User: The target is the MATH domain of TNF receptor-associated factor family protein DDB_G0285149 from Dictyostelium discoideum.

Target sequence: KYSNQWVIENWMQKVIDIPNDEVTSTKRVSCPMFYFNSRKYNVSCFPNGFTPANKDYISLYLHLHEASPNINIKFSFEIVNSDPTKSIKKEKNSYFQNDKGIGWEKFAECKTINTLGEGFVVGNKLTIKFEI

Starting nanobody, numbered sequentially: QLQLVESGGGLVQPGGSLRLSCAASGFDFSFDIMAWVRQPHGKGLEYIAQIKDEDGSTYYSDSVKGRFTISRDNAKNTLYLQMNSLKPEDTAMYYCAKSILTANRLKFYKGQGTQVTVSS

Folding the sequences together gives this model.
């Protein structure tokens, strides 16, 4: 079992409405790659949603860097709150048949996460825990 | 290679209806999102409708909500856009698009477009 946390620095700057040249996506923030059981992974975060349809949400995806892994992976993401009872955690078990990211287009509402004093954004940082 | 071919555009009077089709051919890809985008002459692209492959849920921009309906036929790998109550402001080149997020990058595919002109 693998678990780690990813601290995204300068979070509010990443939330600011960014001019985009692509109509279908907003800024992606990716964690460094890591290895578990001889497989290479990383996590993508879209602070303003994967597509314009998700503009009010944070999207989170797990990537497995293999063309044809053909494996079921149980994984979770948690956006950490300073009050642990308010953290937002979601888990799924998914079949990875290619290197397409799998996760949640609407993991959490931007308004909920980005409101000051709600405990998610602390010191202009957002912390995401993940388990595989 | 994936090809997306739009059809069904044309000249229509205000208040009229059109149905656009998008046929996909080439590689057999699994995509997360299928969408319609449009480009009025001399302006940028506008994201107007989306349907998710997984559960068929839809999204519409405020400019078309209530007037346009996106749908698909997975067996035929075809995406549709039913456009009702057309306005001159809907005049644009319409493109279908497919998106996939891979480990290395977000990939976006767009067809060549079909022109819709709404005028008296």
């Amino acid at each position: 079992k693998y678990s780690n946390q990813w601290v995204i620095e300068n979070w509010m700057q990443k939330v600011i409405d960014i001019p985009n040249d692509e109509v279908t996506s907003t800024k992606r923030v990716s964690c460094p790659m890591f290895y578990f059981n001889s497989r290479k992974y990383n996590v993508s975060c879209f602070p303003n949603g994967f597509t314009p349809a998700n503009k009010d949400y944070i999207s989170l995806y797990l990537h497995l860097h293999e063309a044809s892994p053909n494996i079921n992976i149980k994984f979770s993401f948690e956006i950490v709150n300073s009050d642990p009872t308010k953290s937002i955690k979601k888990e799924k078990n998914s079949y990875f048949q290619n290197d397409k990211g799998i996760g949640w287009e609407k993991f959490a509402e931007c308004k909920t996460i980005n409101t000051l004093g709600e405990g998610f954004v602390v010191g202009n940082k957002l912390t995401i825990k993940f388990e595989i | 290679q994936l090809q997306l071919v739009e059809s069904g555009g044309g000249l229509v009077q205000p208040g009229g209806s059109l149905r656009l089709s998008c046929a996909a051919s080439g590689f057999d890809f699994s995509f997360d999102i299928m969408a319609w985008v449009r480009q009025p002459h001399g302006k940028g692209l506008e994201y107007i409708a989306q349907i998710k492959d997984e559960d068929g849920s839809t999204y519409y921009s405020d400019s078309v909500k209530g007037r346009f309906t996106i749908s698909r036929d997975n067996a035929k790998n075809t995406l549709y856009l039913q456009m009702n109550s057309l306005k001159p402001e809907d005049t644009a080149m319409y493109y279908c698009a497919k998106s996939i997020l891979t480990a290395n990058r977000l990939k976006f595919y767009k067809g060549q477009g079909t022109q819709v002109t709404v005028s008296s």

Advisor: Every binding verdict here is computed from a predicted structure, so neither structures nor outcomes are measured.

User: The first round puts S99→N in the nanobody's CDR3. What happens?

Advisor: The starting design, our template, cannot be placed reliably on the target, so S99 has no assignable partners. Predicted binding is about the same, and the placement stays uncertain.

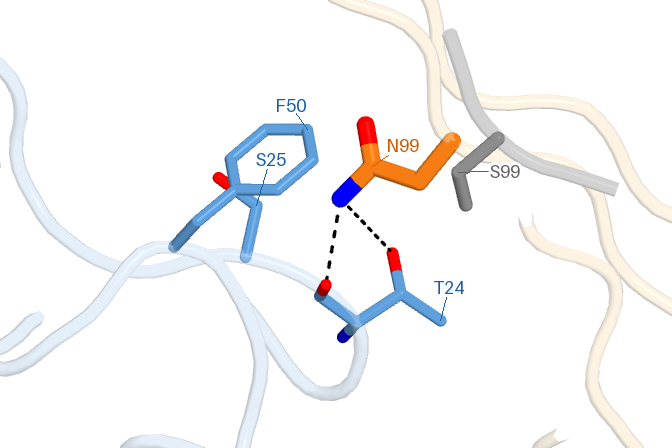
S99→N near target T24, S25 and F50, with the old side chain gray, the new one orange and target residues blue. Each close-up shows one of several predicted models, with close polar atoms joined by dashes; the text follows the consensus of the predictions, so the two can differ.

User: What about T102→N, A103→T and L106→H, further along that loop?

Advisor: Their original contacts are equally unknown. The calculation has no real preference, and there is still no dependable complex to interpret.

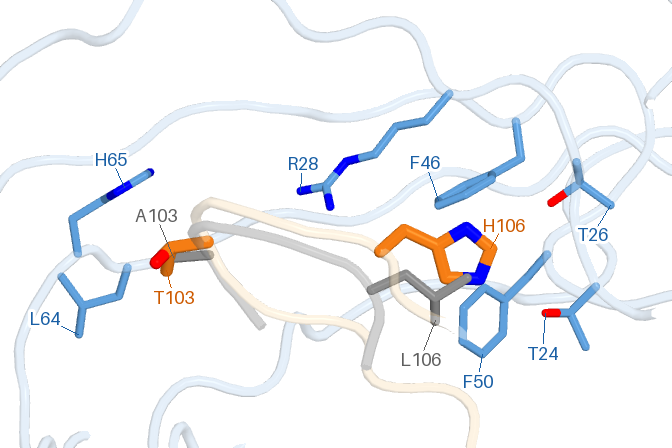
A103→T and L106→H near target R28, F46, F50 and H65.

User: And T102→K alone?

Advisor: The threonine's partners remain undefined. Lysine makes a poorer predicted binder, but with neither version docked convincingly, contacts cannot say why.

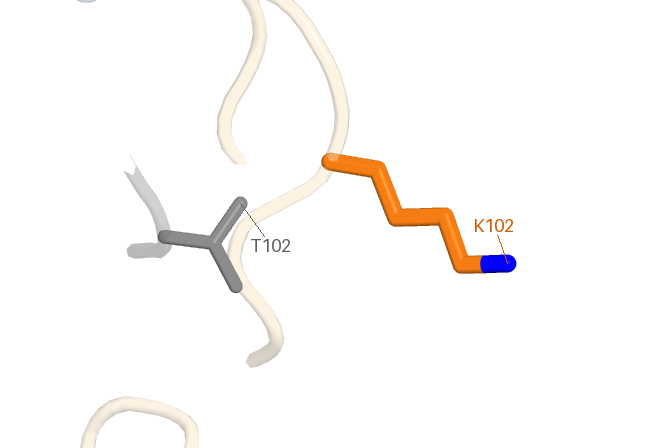
T102→K, with the old binder overlaid on the new pose.

User: What does K107→G do, also in CDR3?

Advisor: K107 likewise has no trustworthy contacts. This substitution is expected to enhance affinity greatly, and the variant becomes the template. The nanobody now has a defined placement, although G107 makes no consistent contact with the target. Glycine may permit a backbone shape that seats the loop, or remove an awkward positive side chain.

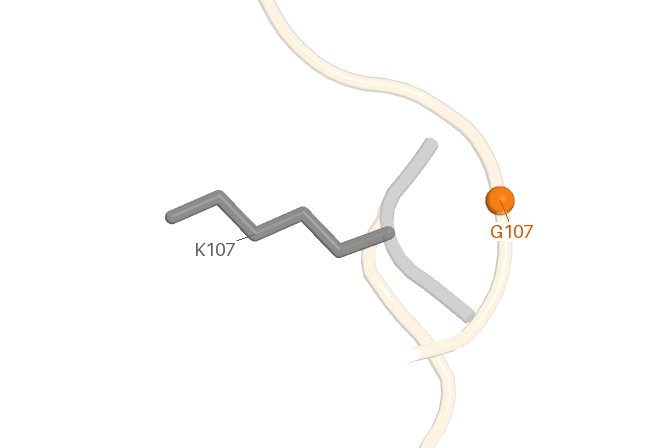
K107→G, with no target residue close enough to draw.

User: Next come K52→S in CDR2, with L106→P and F108→L in CDR3.

Advisor: In the template, K52 forms a salt bridge with target E105, L106 rests against target R28, F46 and F50, and F108 meets target T51. The combination is disfavored by the calculation. S52 hydrogen-bonds to E105, P106 loses F50, and L108 shifts to target V23 and T24. Binder A103 also loses its backbone hydrogen bond to target H63. Proline might distort the loop, though its effect is not isolated.

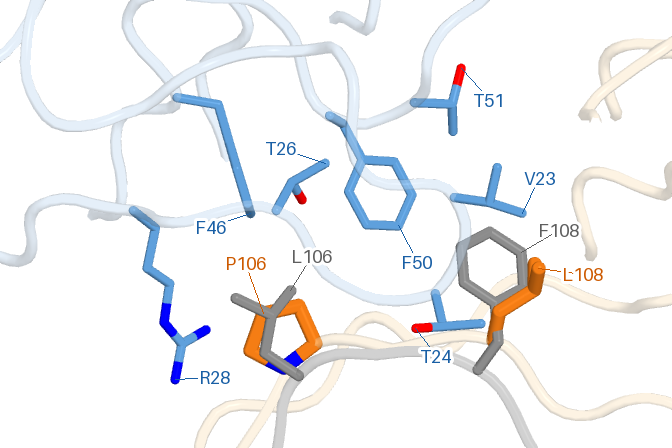
L106→P and F108→L near target V23, T24, R28, F46, F50 and T51.

User: Suppose K52→S comes instead with L106→A and, in CDR1, F31→D?

Advisor: K52 and L106 start as before, and F31 bonds through its backbone to target K100. This is a better predicted binder, and all three substitutions enter the template. D31 keeps that bond and adds one to target N98, while A106 touches target R28 and F46. Binder S52 and Q50 hydrogen-bond to target E105, and binder I33 settles against it. These polar links may outweigh the lost salt bridge, but no single substitution can take the credit.

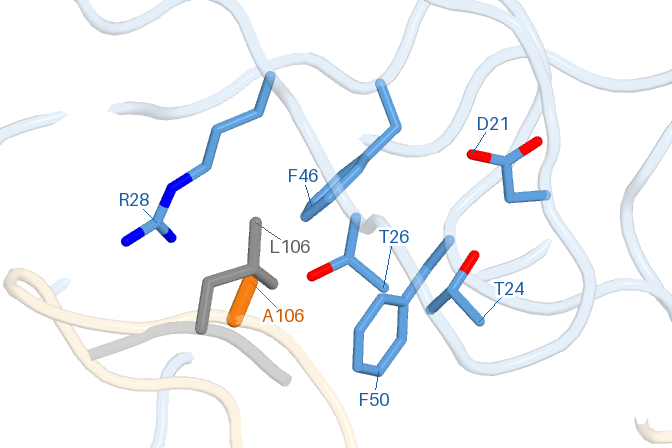
L106→A near target R28, F46 and F50.

User: How does S57→D in CDR2 fare?

Advisor: S57 has no regular partner on the target. Expected affinity is essentially unchanged, so the template stays. D57 gains a salt bridge to target K106, perhaps offset as binder D31 loses target N98 and binder L45 loses target V23.

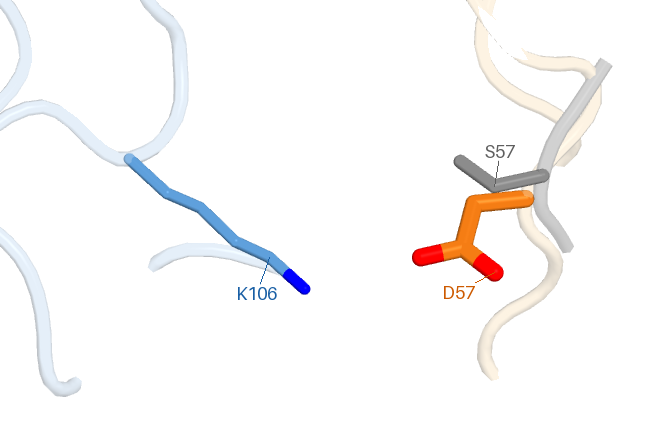
S57→D beside target K106.

User: And D31→Q in CDR1?

Advisor: D31 hydrogen-bonds to target N98 and, by its backbone, to target K100. The calculation rates the two about equally, and aspartate stays. Glutamine bonds to target Q97 instead of N98 and preserves the backbone link, apparently an even trade.

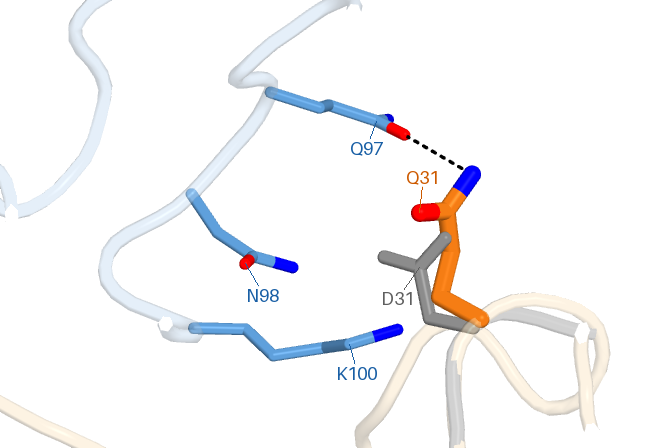
D31→Q with target Q97, N98 and K100.

User: What about its neighbor, D32→W?

Advisor: D32 only grazes target K100. Tryptophan is expected to reduce affinity slightly. It lies against K100, but binder I33 loses target F50 and E105, and binder Q50 loses its bond to E105. The large ring may gain its contact by displacing its neighbors.

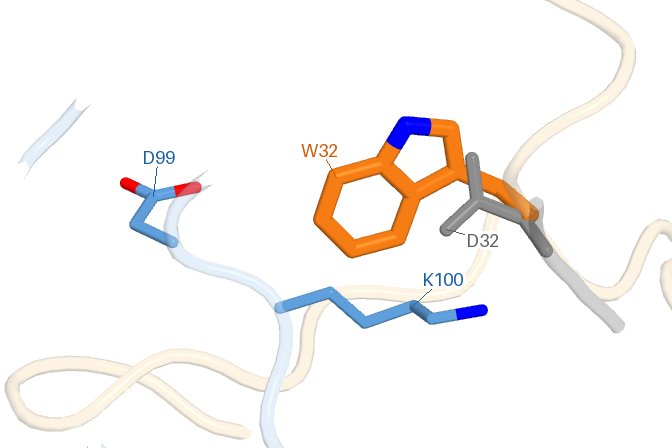
D32→W beside target D99 and K100.

User: The next round combines D31→G, T102→S and F108→L.

Advisor: D31 bonds to target N98 and K100, T102 contacts target D99 and makes a backbone bond to target R28, and F108 touches target T51. The result is a poorer predicted binder. S102 retains the threonine's contacts, but G31 drops N98, L108 moves to target T24, and binder Q50 loses its bond to target E105. Those shifts may account for the decline, though the substitutions cannot be separated.

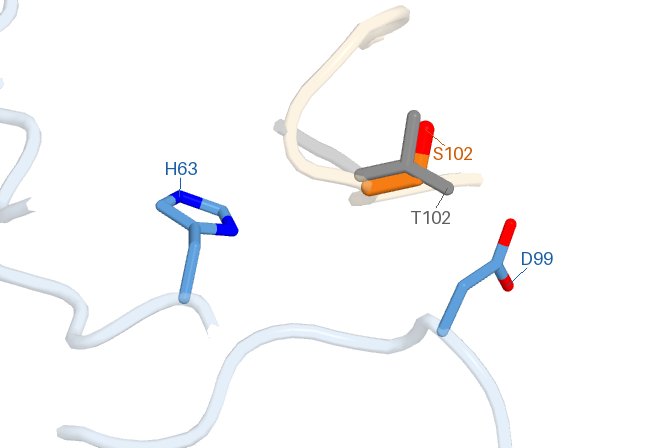
T102→S near target H63 and D99.

User: What happens with Q50→F, at the foot of CDR2?

Advisor: Q50 hydrogen-bonds to target T51 and E105 and nestles against target T51 and A53. Phenylalanine is strongly disfavored by the calculation. The ring touches target P52 and A53 but supplies neither hydrogen bond, and binder Y47 loses P52. This spot probably needs a polar side chain to satisfy the target's hydroxyl and carboxylate.

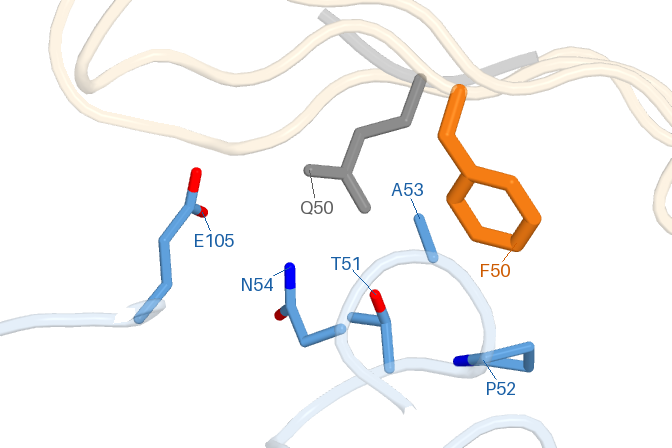
Q50→F among target T51, P52, A53 and E105.

User: Back in CDR1, what of D31→S?

Advisor: D31 has its bonds to target N98 and K100. Predicted binding holds about level, leaving the template as it is. Serine makes both bonds too, suggesting that the negative charge is dispensable.

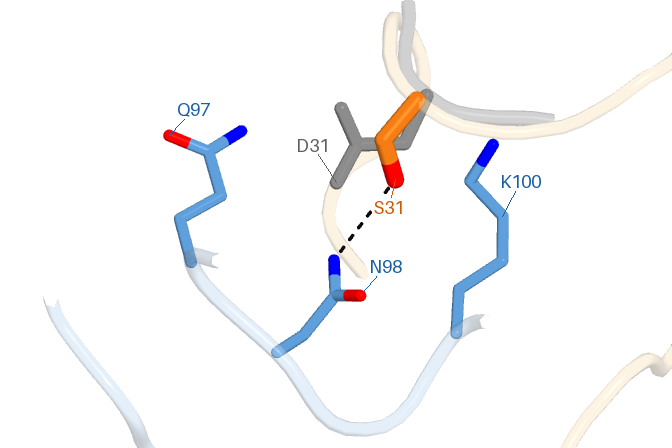
D31→S with target Q97, N98 and K100.

User: And D31→T with T102→L and, at the end of CDR2, Y59→K?

Advisor: D31 engages target N98 and K100, T102 meets target R28 and D99, and Y59 leans on target A53. Together the substitutions are expected to reduce affinity. L102 and K59 keep those partners, with K59 adding a bond to the A53 backbone, but T31 loses N98. Binder Q50 and I33 also release target E105, and binder E54 loses its salt bridge to target K92. These scattered losses plausibly explain the result without singling out one substitution.

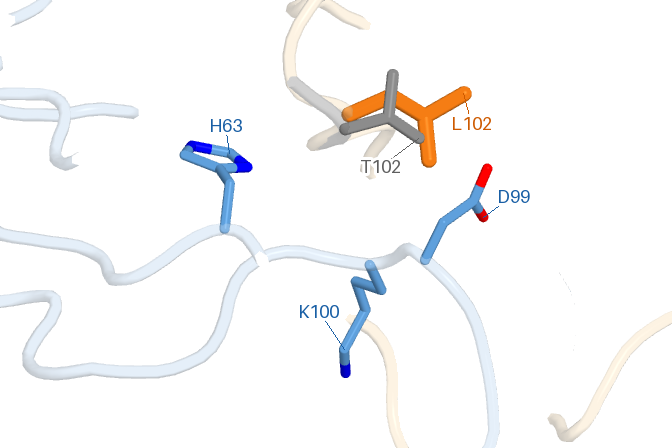
T102→L near target H63, D99 and K100.

User: How does D32→F compare?

Advisor: The template's D32 still just brushes target K100. Phenylalanine gives a slightly better predicted binder, which becomes the template. Like tryptophan, it rests on K100, but binder I33 and Q50 keep their contacts, although binder A106 loses target R28. The smaller ring may fit along the lysine's hydrocarbon stem with less disturbance.

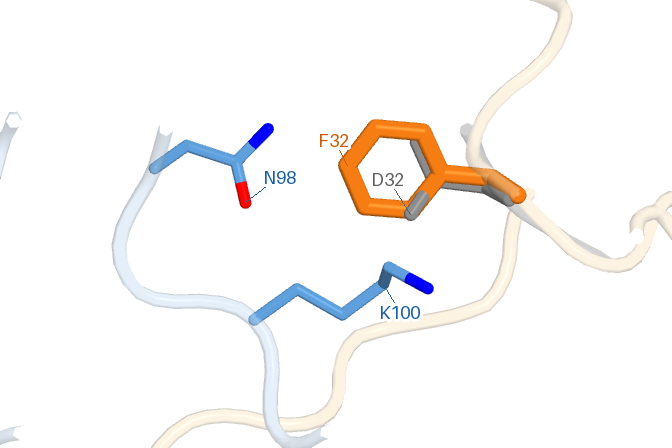
D32→F beside target N98 and K100.

User: What about D28→Y, earlier in CDR1?

Advisor: D28 scarcely reaches target Q97. The calculation is indifferent, so D28 remains. Tyrosine lies against Q97, and CDR3 gains backbone bonds to target V23 and T26. However, binder D31 loses a bond to Q97 and binder L101 loses packing against target G101, so the changes may cancel.

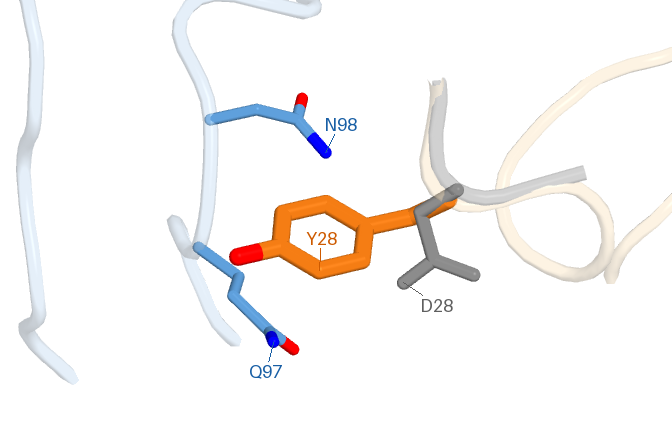
D28→Y near target Q97 and N98.

User: And D31→W together with Q50→L and E54→Y in CDR2?

Advisor: D31 now bonds to target Q97, N98 and K100, Q50 bonds to target T51 and E105, and E54 pairs with target K92. This set is disfavored by the calculation. W31 spreads over target Y95, Q97 and K100, but L50 makes neither hydrogen bond, Y54 finds no lasting partner, and binder S52 loses E105. The added packing seemingly fails to repay the lost polar contacts.

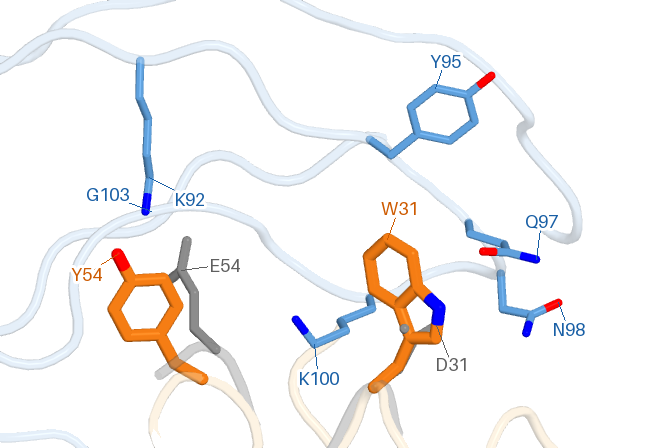
D31→W and E54→Y near target K92, Y95, Q97 and K100.

User: Which design ranks highest overall?

Advisor: The template carrying F31→D, D32→F, K52→S, L106→A and K107→G. It is a far better predicted binder than the start, with a confidently modelled interface.

Its sequence: QLQLVESGGGLVQPGGSLRLSCAASGFDFSDFIMAWVRQPHGKGLEYIAQISDEDGSTYYSDSVKGRFTISRDNAKNTLYLQMNSLKPEDTAMYYCAKSILTANRAGFYKGQGTQVTVSS

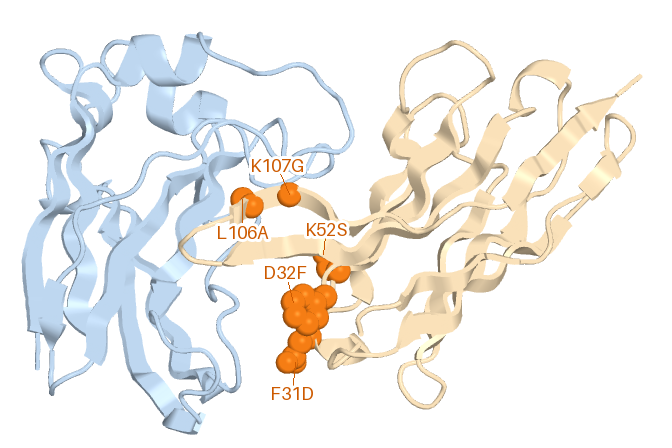
The final complex, with the target pale blue, the binder pale orange and side chains that differ from the start as orange spheres.

User: What does this target want from a binder?

Advisor: The predictions favor glycine at binder position 107, probably for loop shape. That loop sets hydrophobic L101 against target F46, F50, Y61 and H63, and makes backbone bonds to target G101, R28 and H63. Alanine suffices at 106, and F108 covers target V23 and T51, though these positions change only in combinations and L101 is never varied.

Around target E105, they favor hydrogen-bonding side chains, most clearly binder Q50, accompanied by S52. Acidic binder residues D53 and E54 pair with target K100 and K92. In CDR1, position 31 accepts aspartate, glutamine or serine, while 32 slightly prefers phenylalanine against target K100.

The calculations argue most strongly against phenylalanine at binder position 50, and mildly against tryptophan at 32. They also disfavor the combinations that strip hydrogen bonds from target E105, even when new contacts appear elsewhere.